Designing a minibinder against GspF

The target is general secretion pathway protein GspF from Pseudomonadota, possibly a single domain of it: MLSNNKIVRAHSSDEYIDMIKQALDETFDLRQAIEFDEEFLADARPLVDAIEIALKALYESMKAGNYEFATGDLPYMAEMKKYHESMVPFRYLLKRINETHNKGLELEPS

The starting binder is: SEVEKELDELEERFVEVVDKLDAKGDYSLEELEELLEEIEEIMEKAREIKKKYPDDEDVMYRAKRLLFQLEVYKKHVEKLIAKKIEELANQ

Computed backbone of the complex, before any changes:
């Protein structure tokens, strides 16, 4: 059997909002780490900016009740490709948020 | 050199942690606690390298960078542990 590369989407709007909140909390911690340590991680500021901007916009849209699915990756997906995979410890969560953004909620448990 | 080989080994152990965290989004509490122990062990060894080679700029840079990355990952894993404990308590 091939290795599993399936990305698990959110099963409800409430779960999706919680995932976005978790990702924003993780993004805050990553920004603090980068700003504290100008020796090693300063080049990642554009990445953290892209993540934070996209997640805040998505969160506000979800809270306002006017969110609509889109047919393309969230902006941080392209930005993450510019960095080593170790830069973002919560990469899988960001992929889940993006997959849900592209394909909608997972209505059936798998 | 010997210290460079030691740093290479610690960095490889860190890459394994990264790979495990990127492979899936659902871990048992036991898996998460093992990851945290591994992170802490790598950090301790990196701190010992810093103490042993304080005048070697390349070694100090590599050890400091690894420690900083591990601190970021430690905080993340601690959040995952807290979230898993909460999930189990609600079942």
């Amino acid at each position: 059997m091939l290795s599993n590369n399936k990305i698990v989407r959110a099963h409800s709007s409430d779960e999706y909002i919680d995932m976005i909140k978790q990702a924003l909390d993780e993004t805050f911690d990553l920004r603090q780490a980068i700003e504290f340590d100008e020796e090693f991680l300063a080049d990642a500021r554009p990445l953290v900016d892209a993540i934070e901007i996209a997640l805040k916009a998505l969160y506000e849209s979800m809270k306002a009740g006017n969110y609509e699915f889109a047919t393309g990756d969230l902006p941080y997906m392209a930005e993450m490709k510019k960095y080593h995979e170790s830069m973002v410890p919560f990469r899988y969560l960001l992929k889940r948020i993006n997959e849900t953004h592209n394909k909608g909620l997972e209505l059936e448990p798998s | 050199s010997e210290v460079e080989k030691e740093l290479d080994e610690l960095e490889e152990r860190f890459v394994e942690v990264v790979d495990k965290l990127d492979a899936k989004g659902d871990y048992s509490l036991e898996e998460l606690e093992e990851l945290l122990e591994e992170i802490e062990e790598i950090m301790e060894k990196a701190r010992e390298i810093k103490k042993k080679y304080p005048d070697d700029e390349d070694v100090m840079y590599r050890a400091k960078r690894l420690l900083f990355q591990l601190e970021v990952y430690k905080k993340h894993v601690e959040k995952l542990i807290a979230k898993k404990i909460e999930e189990l308590a609600n079942q």

All structures and effects on binding described here are predicted by computation, and none has been measured.

1. The first design changes the binder at three places, Asp19Glu, Asp22Leu and Arg65His, and computed binding goes down relative to the reference, meaning the best design so far. In helix 1, Glu19 escapes the like-charge approach that Asp19 makes to the target's Glu85. Leu22 packs against Glu85 and Arg91, but cannot keep the salt bridges from Asp22 to the target's Arg91 and Lys95. In helix 3, His65 rests on the target's Phe40, as the arginine does. The lost charge pairing is a plausible cause, though no change is tested alone. The starting binder remains the reference.

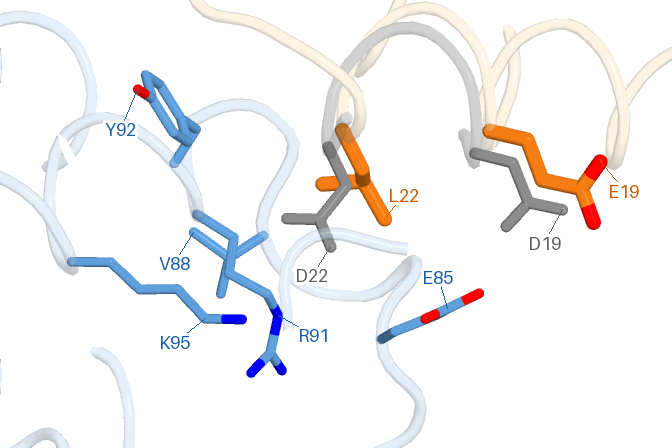
Asp22Leu and Asp19Glu near the target's Glu85, Arg91, Tyr92 and Lys95, with old side chains in gray, new ones in orange and target residues in blue. Here and below, any dashes link polar atoms that lie close in one sampled model; the text counts only contacts that most of the models share.

2. Combining Val18Leu, Lys64Phe and Lys75Glu is predicted to be severely damaging, and the changes are dropped. In the reference, these binder positions lie against the target's Ser86, Phe40 and Asp29, respectively. The variant has no reliable placement on the target, so its contacts are unknown. Glu75 would put a negative charge beside Asp29, which could be repulsive, but the other changes may also contribute.

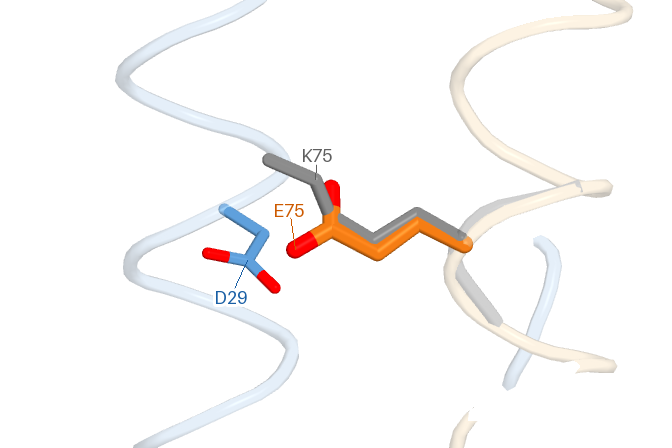
Lys75Glu beside the target's Asp29, with the variant overlaid on the earlier design's pose.

3. With His76Met alone, computed binding goes down sharply, and histidine stays. From helix 3, His76 hydrogen-bonds to the target's Glu26 and the backbone of Pro89, while packing against Glu26, Pro89 and Phe90. The methionine design finds no dependable binding arrangement. Its flexible side chain offers neither a flat ring nor comparable hydrogen bonding, and either loss could matter.

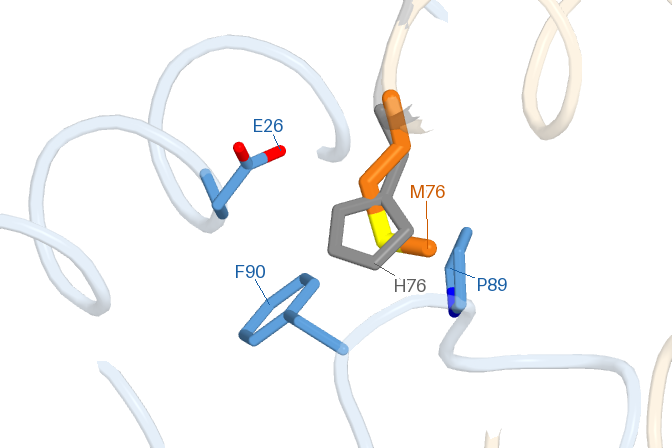
His76Met with the target's Glu26, Pro89 and Phe90.

4. Tyr61Arg, in helix 3, is predicted to be advantageous and becomes the reference. The tyrosine packs against the target's Phe40. Arginine preserves that contact and adds a salt bridge to neighboring Glu39. The gain probably reflects its ability to lay a long side chain against an aromatic ring while presenting a positive tip to an acid.

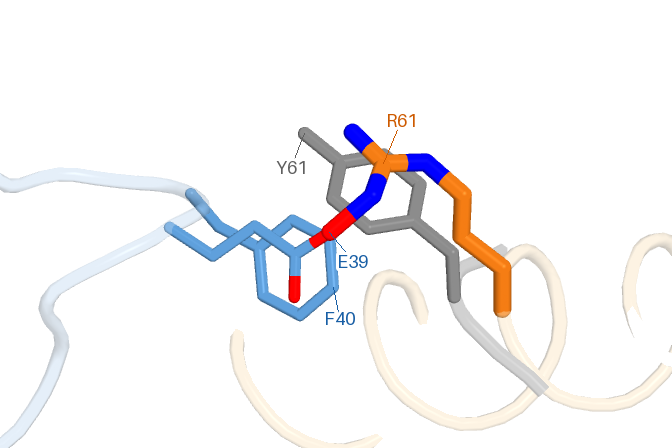
Tyr61Arg with the target's Glu39 and Phe40.

5. Computed binding goes up with Val15Met, which joins Arg61 in the new reference. Val15, in helix 1, has no persistent contact with the target. The longer methionine reaches the target's loop at His84 and Glu85 and packs against both. This added surface, gained without displacing an existing side-chain contact, is the likely benefit.

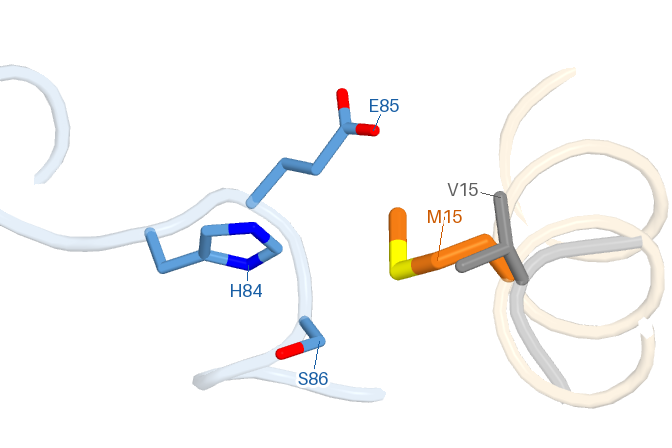
Val15Met with the target's His84, Glu85 and Ser86.

6. Val18Leu, Leu21Met and Lys24Trp together are predicted to be strongly damaging, so none is kept. Val18 packs against the target's Glu85 and Ser86, whereas Leu18 retains only Ser86. Met21, like leucine, just grazes the target's Pro89 and Tyr92. Trp24, in a binder loop, turns a faint contact with Tyr92 into packing against Tyr92 and the target's Arg96.

Elsewhere, the binder's Asp22 loses its salt bridge to Lys95 and its packing on Arg91, and approaches the like-charged Glu85. The binder's His76 trades its hydrogen bond to the Pro89 backbone for contacts with Tyr92. The added bulk may disturb established interactions, though no single change can be blamed.

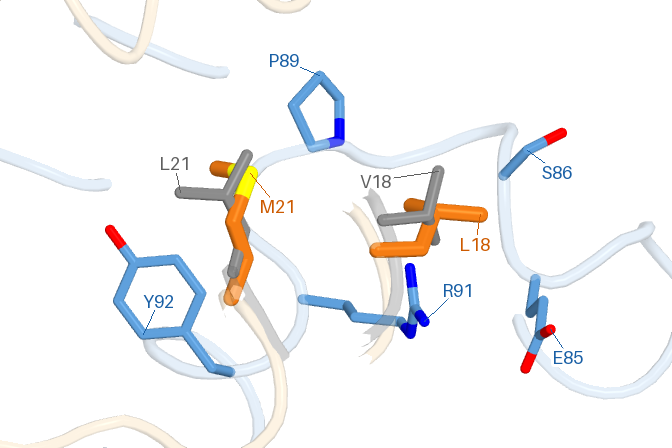
Val18Leu and Leu21Met with the target's Glu85, Ser86, Pro89, Arg91 and Tyr92.

7. Val18Asn sends computed binding steeply down and is set aside. Asparagine still packs against the target's Ser86, and replaces valine's packing on Glu85 with hydrogen bonds to Glu85 and Arg91. However, the binder's Asp22 now sits close to the negative Glu85. A polar group must give up water to enter an interface, and the new bonds may not repay that cost or the loss of valine's compact, nonpolar fit.

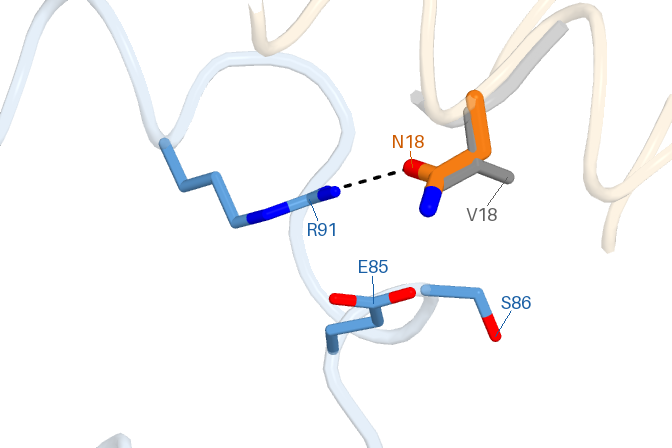
Val18Asn with the target's Glu85, Ser86 and Arg91.

8. Leu80Tyr, in helix 3, is predicted to be damaging, and the reference stands. Leucine only brushes the target's Gln22, while tyrosine hydrogen-bonds to it. The binder's Lys79 also gains a salt bridge to the target's Glu26. These apparently helpful contacts do not explain the decline.

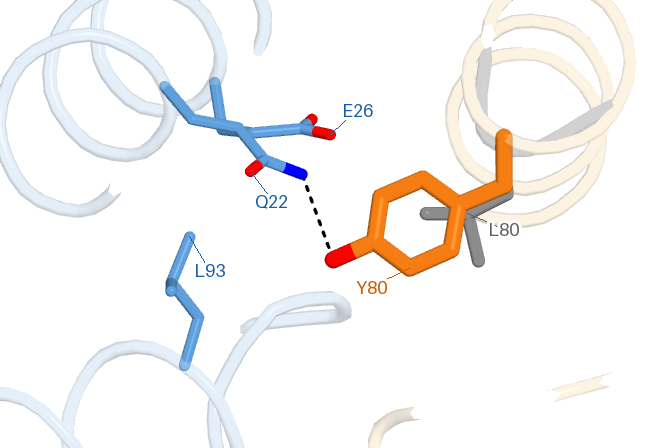
Leu80Tyr with the target's Gln22, Glu26 and Leu93.

9. For Tyr73Met, computed binding goes down heavily, so tyrosine is retained. Tyr73, in helix 3, packs against the target's Ser86 and Pro89 and hydrogen-bonds to the backbone of Ser86. With methionine, no trustworthy complex emerges. Methionine is long and nonpolar, but lacks the ring and hydroxyl that seem to hold this target loop.

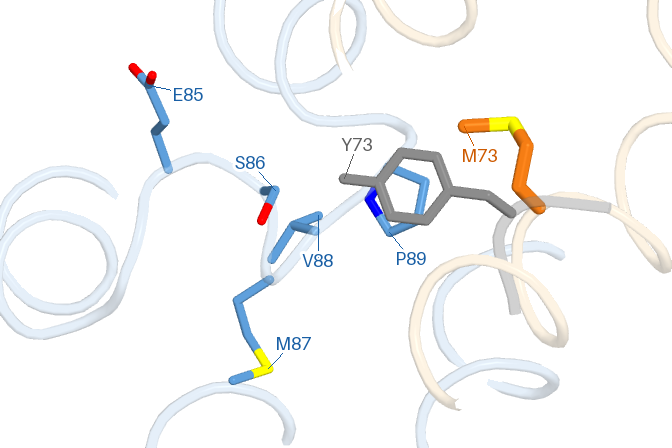
Tyr73Met with the target loop from Glu85 to Pro89.

10. Tyr73Leu is also predicted to be highly damaging and is not adopted. The binder's position on the target again becomes uncertain. Leucine suits a helix and offers nonpolar surface, but it is shorter than tyrosine and cannot hydrogen-bond through its side chain to the target's Ser86. Hydrophobicity alone appears insufficient here.

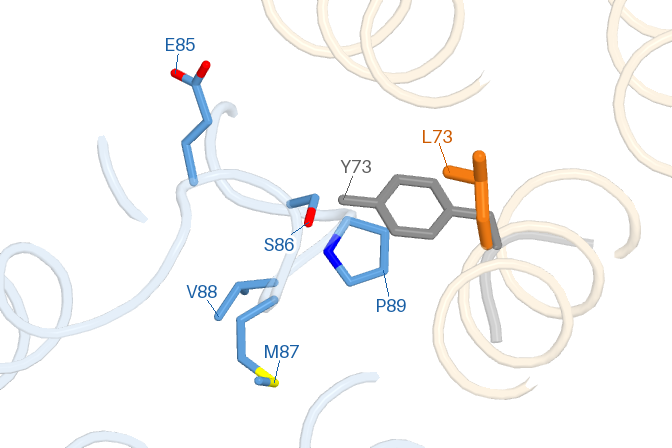
Tyr73Leu with the target loop from Glu85 to Pro89.

11. Tyr73Val brings another large fall in computed binding and leaves the reference unchanged. No convincing arrangement of the two proteins is found. Valine is smaller still and less favorable in a helix, and it probably cannot span the space that tyrosine fills against the target's Ser86 and Pro89.

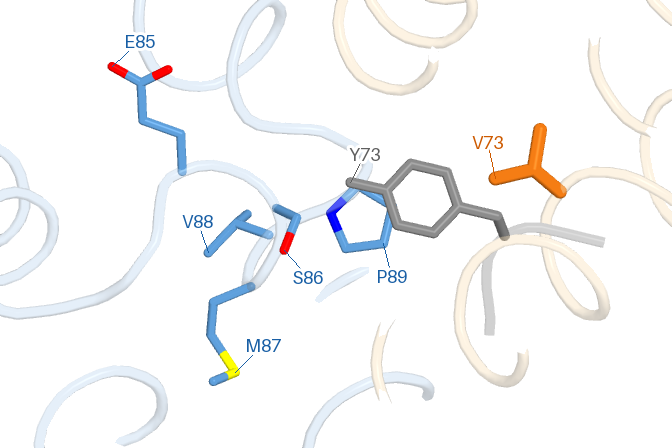
Tyr73Val with the target loop from Glu85 to Pro89.

12. Leu21Ser, in helix 1, is predicted to be very damaging and is discarded. Leucine makes only glancing contact with the target's Pro89 and Tyr92, and serine keeps just the touch on Pro89. The effects spread through the binder: Val18 leaves the target's Glu85, Gln69 loses its hydrogen bond to Ser86, and Asp22 loses its salt bridge to Lys95 while gaining packing on Tyr92. Leu21 may therefore matter mainly by holding other residues in position.

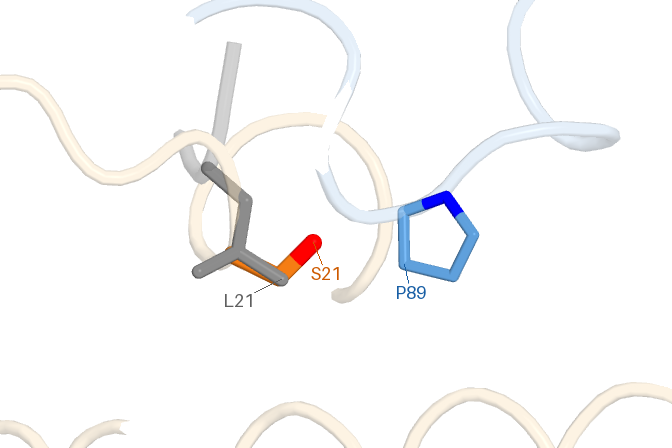
Leu21Ser beside the target's Pro89.

13. Phe68His is predicted to be tolerated, with computed binding about level, and the reference keeps phenylalanine. In helix 3, Phe68 packs against the target's Ala33, Asp37 and Leu41. Histidine packs against Asp37 and Phe40 and hydrogen-bonds to Asp37. On this partly polar, partly nonpolar patch, the new interactions seem to balance the lost packing.

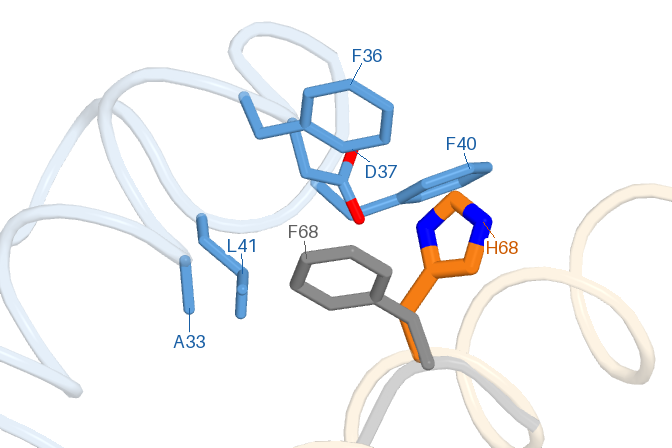
Phe68His with the target's Ala33, Phe36, Asp37, Phe40 and Leu41.

14. With Tyr73Glu, computed binding goes far down, and Tyr73 again stays. This design, too, has no well-defined place on the target. Glutamate is polar, but it lacks tyrosine's ring and normally cannot donate a hydrogen bond. Since nonpolar and charged replacements all fare poorly, the likeliest reading is that the target's Ser86 and Pro89 favor tyrosine's combination of shape and hydroxyl.

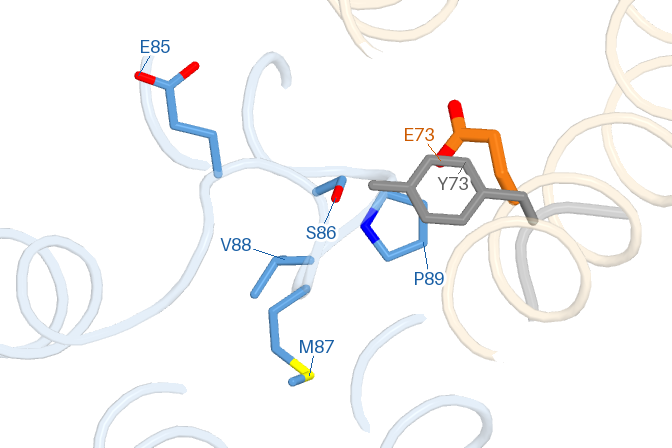
Tyr73Glu with the target loop from Glu85 to Pro89.

15. Lys75Tyr, in helix 3, is predicted to be damaging and is not carried forward. Lysine both packs against the target's Asp29 and forms a salt bridge with it, whereas tyrosine keeps only the packing. The binder's Lys79 gains a salt bridge to the target's Glu26, apparently without making up the loss. This suggests that Asp29 is best met by a positive charge.

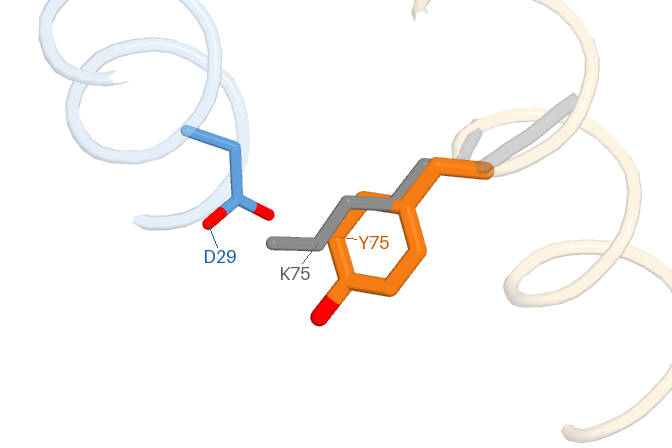
Lys75Tyr beside the target's Asp29.

16. Computed binding goes down with Leu21Ile, so leucine remains. Both side chains make only marginal contact with the target's Pro89 and Tyr92, but with isoleucine the binder's Val18 no longer packs against the target's Glu85. Isoleucine has the same size as leucine and branches nearer the backbone. Together with the larger drop for serine, this suggests that both bulk and shape at position 21 help to seat helix 1.

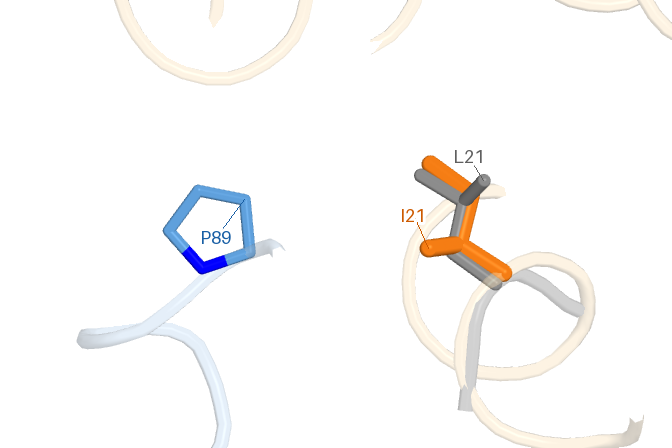
Leu21Ile beside the target's Pro89.

17. Lys20Ile, His76Tyr and Lys83Arg are together predicted to be advantageous, and all three enter the reference. Position 20, in helix 1, has no lasting target contact before or after. In helix 3, Tyr76 keeps histidine's packing on the target's Glu26, Pro89 and Phe90 without its hydrogen bonds. Arg83 packs against the target's Gln22, as lysine does, and adds a salt bridge to Asp18.

Meanwhile, the binder's Lys79 exchanges a salt bridge with the target's Asp25 for one with Glu26, and Lys75 loses its packing on Asp29 while staying charge-paired with it. The gain cannot be assigned to one change. Still, the contrast with His76Met suggests that a ring matters more at position 76 than histidine's hydrogen bonds.

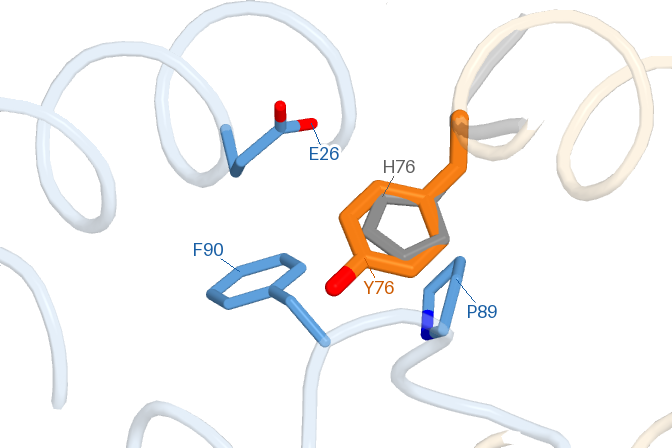
His76Tyr with the target's Glu26, Pro89 and Phe90.

18. Ala23Gly is predicted to be tolerated but brings no clear gain, and alanine is kept. In helix 1, Ala23 lightly touches the target's Ser3 and Tyr92, while glycine grazes only Tyr92. The methyl group seems to contribute little at this edge of the interface.

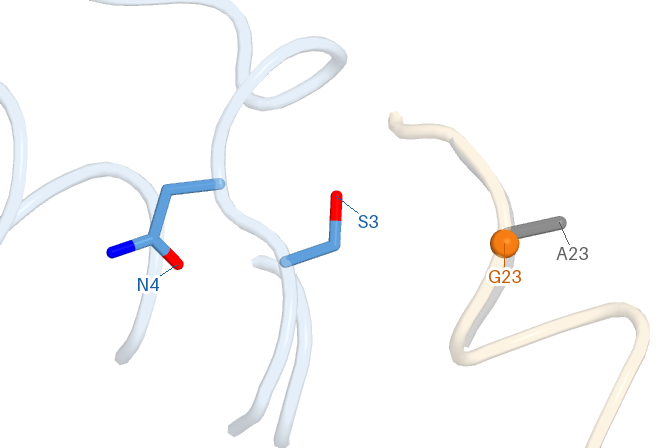
Ala23Gly near the target's Ser3 and Asn4.

19. Lys79Tyr makes computed binding go down greatly and is not retained. Lys79, in helix 3, forms salt bridges with the target's Glu26 and Asp29. Tyrosine makes no consistent target contact, and the binder adopts a different pose. The positive charge probably helps to fix helix 3 against this acidic stretch.

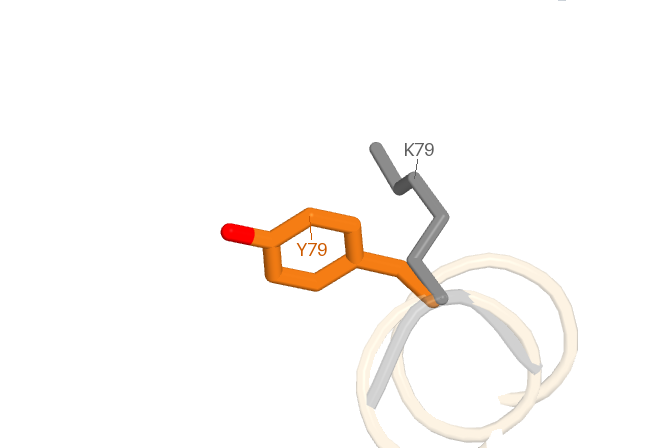
Lys79Tyr, with the earlier binder overlaid on the variant's pose and no target residue near enough to be drawn.

The best design overall is design 17, which carries Val15Met, Lys20Ile, Tyr61Arg, His76Tyr and Lys83Arg. It has a confidently modelled interface and is predicted to bind far better than the starting binder. Its sequence is: SEVEKELDELEERFMEVVDILDAKGDYSLEELEELLEEIEEIMEKAREIKKKYPDDEDVMRRAKRLLFQLEVYKKYVEKLIARKIEELANQ

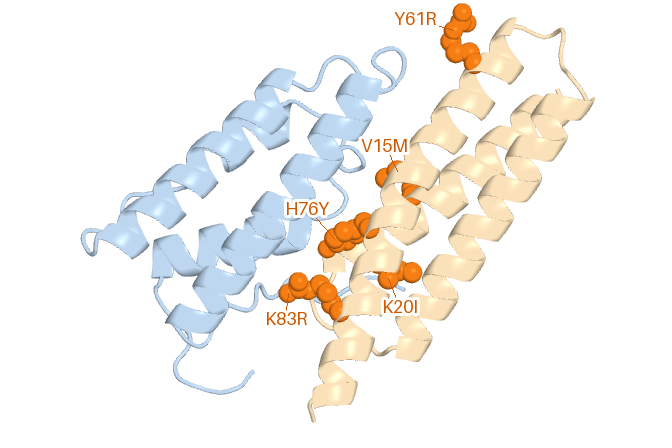
The whole final complex, with the target in pale blue, the binder in pale orange and side chains that differ from the start as orange spheres.

The predictions favor a binder that packs closely around the target's loop from His84 to Phe90. In helix 3, this means tyrosine at 73 and a ring at 76, with Val72 against Pro89 and Gln69 hydrogen-bonded to Ser86. In helix 1, it means the reach of methionine at 15, a compact valine at 18 and a supporting leucine at 21, alongside Phe14.

Around that core, the predictions favor complementary charges. The binder's Lys75, Lys79 and Arg83 face the target's acidic Asp29, Glu26 and Asp18, while the binder's Asp22 pairs with Arg91 and Lys95. Near the target's Phe40, position 68 accepts phenylalanine or histidine. Arginine is favored over tyrosine at 61, although its contacts are not among those seen in the final complex.

The changes to avoid, by these predictions, are removing the ring at 73 or 76, losing the positive charge at 75 or 79, placing polar side chains at 18 or 21, and reshaping Leu21. An extra hydrogen bond, as with Asn18 or Tyr80, is not enough by itself to raise computed binding.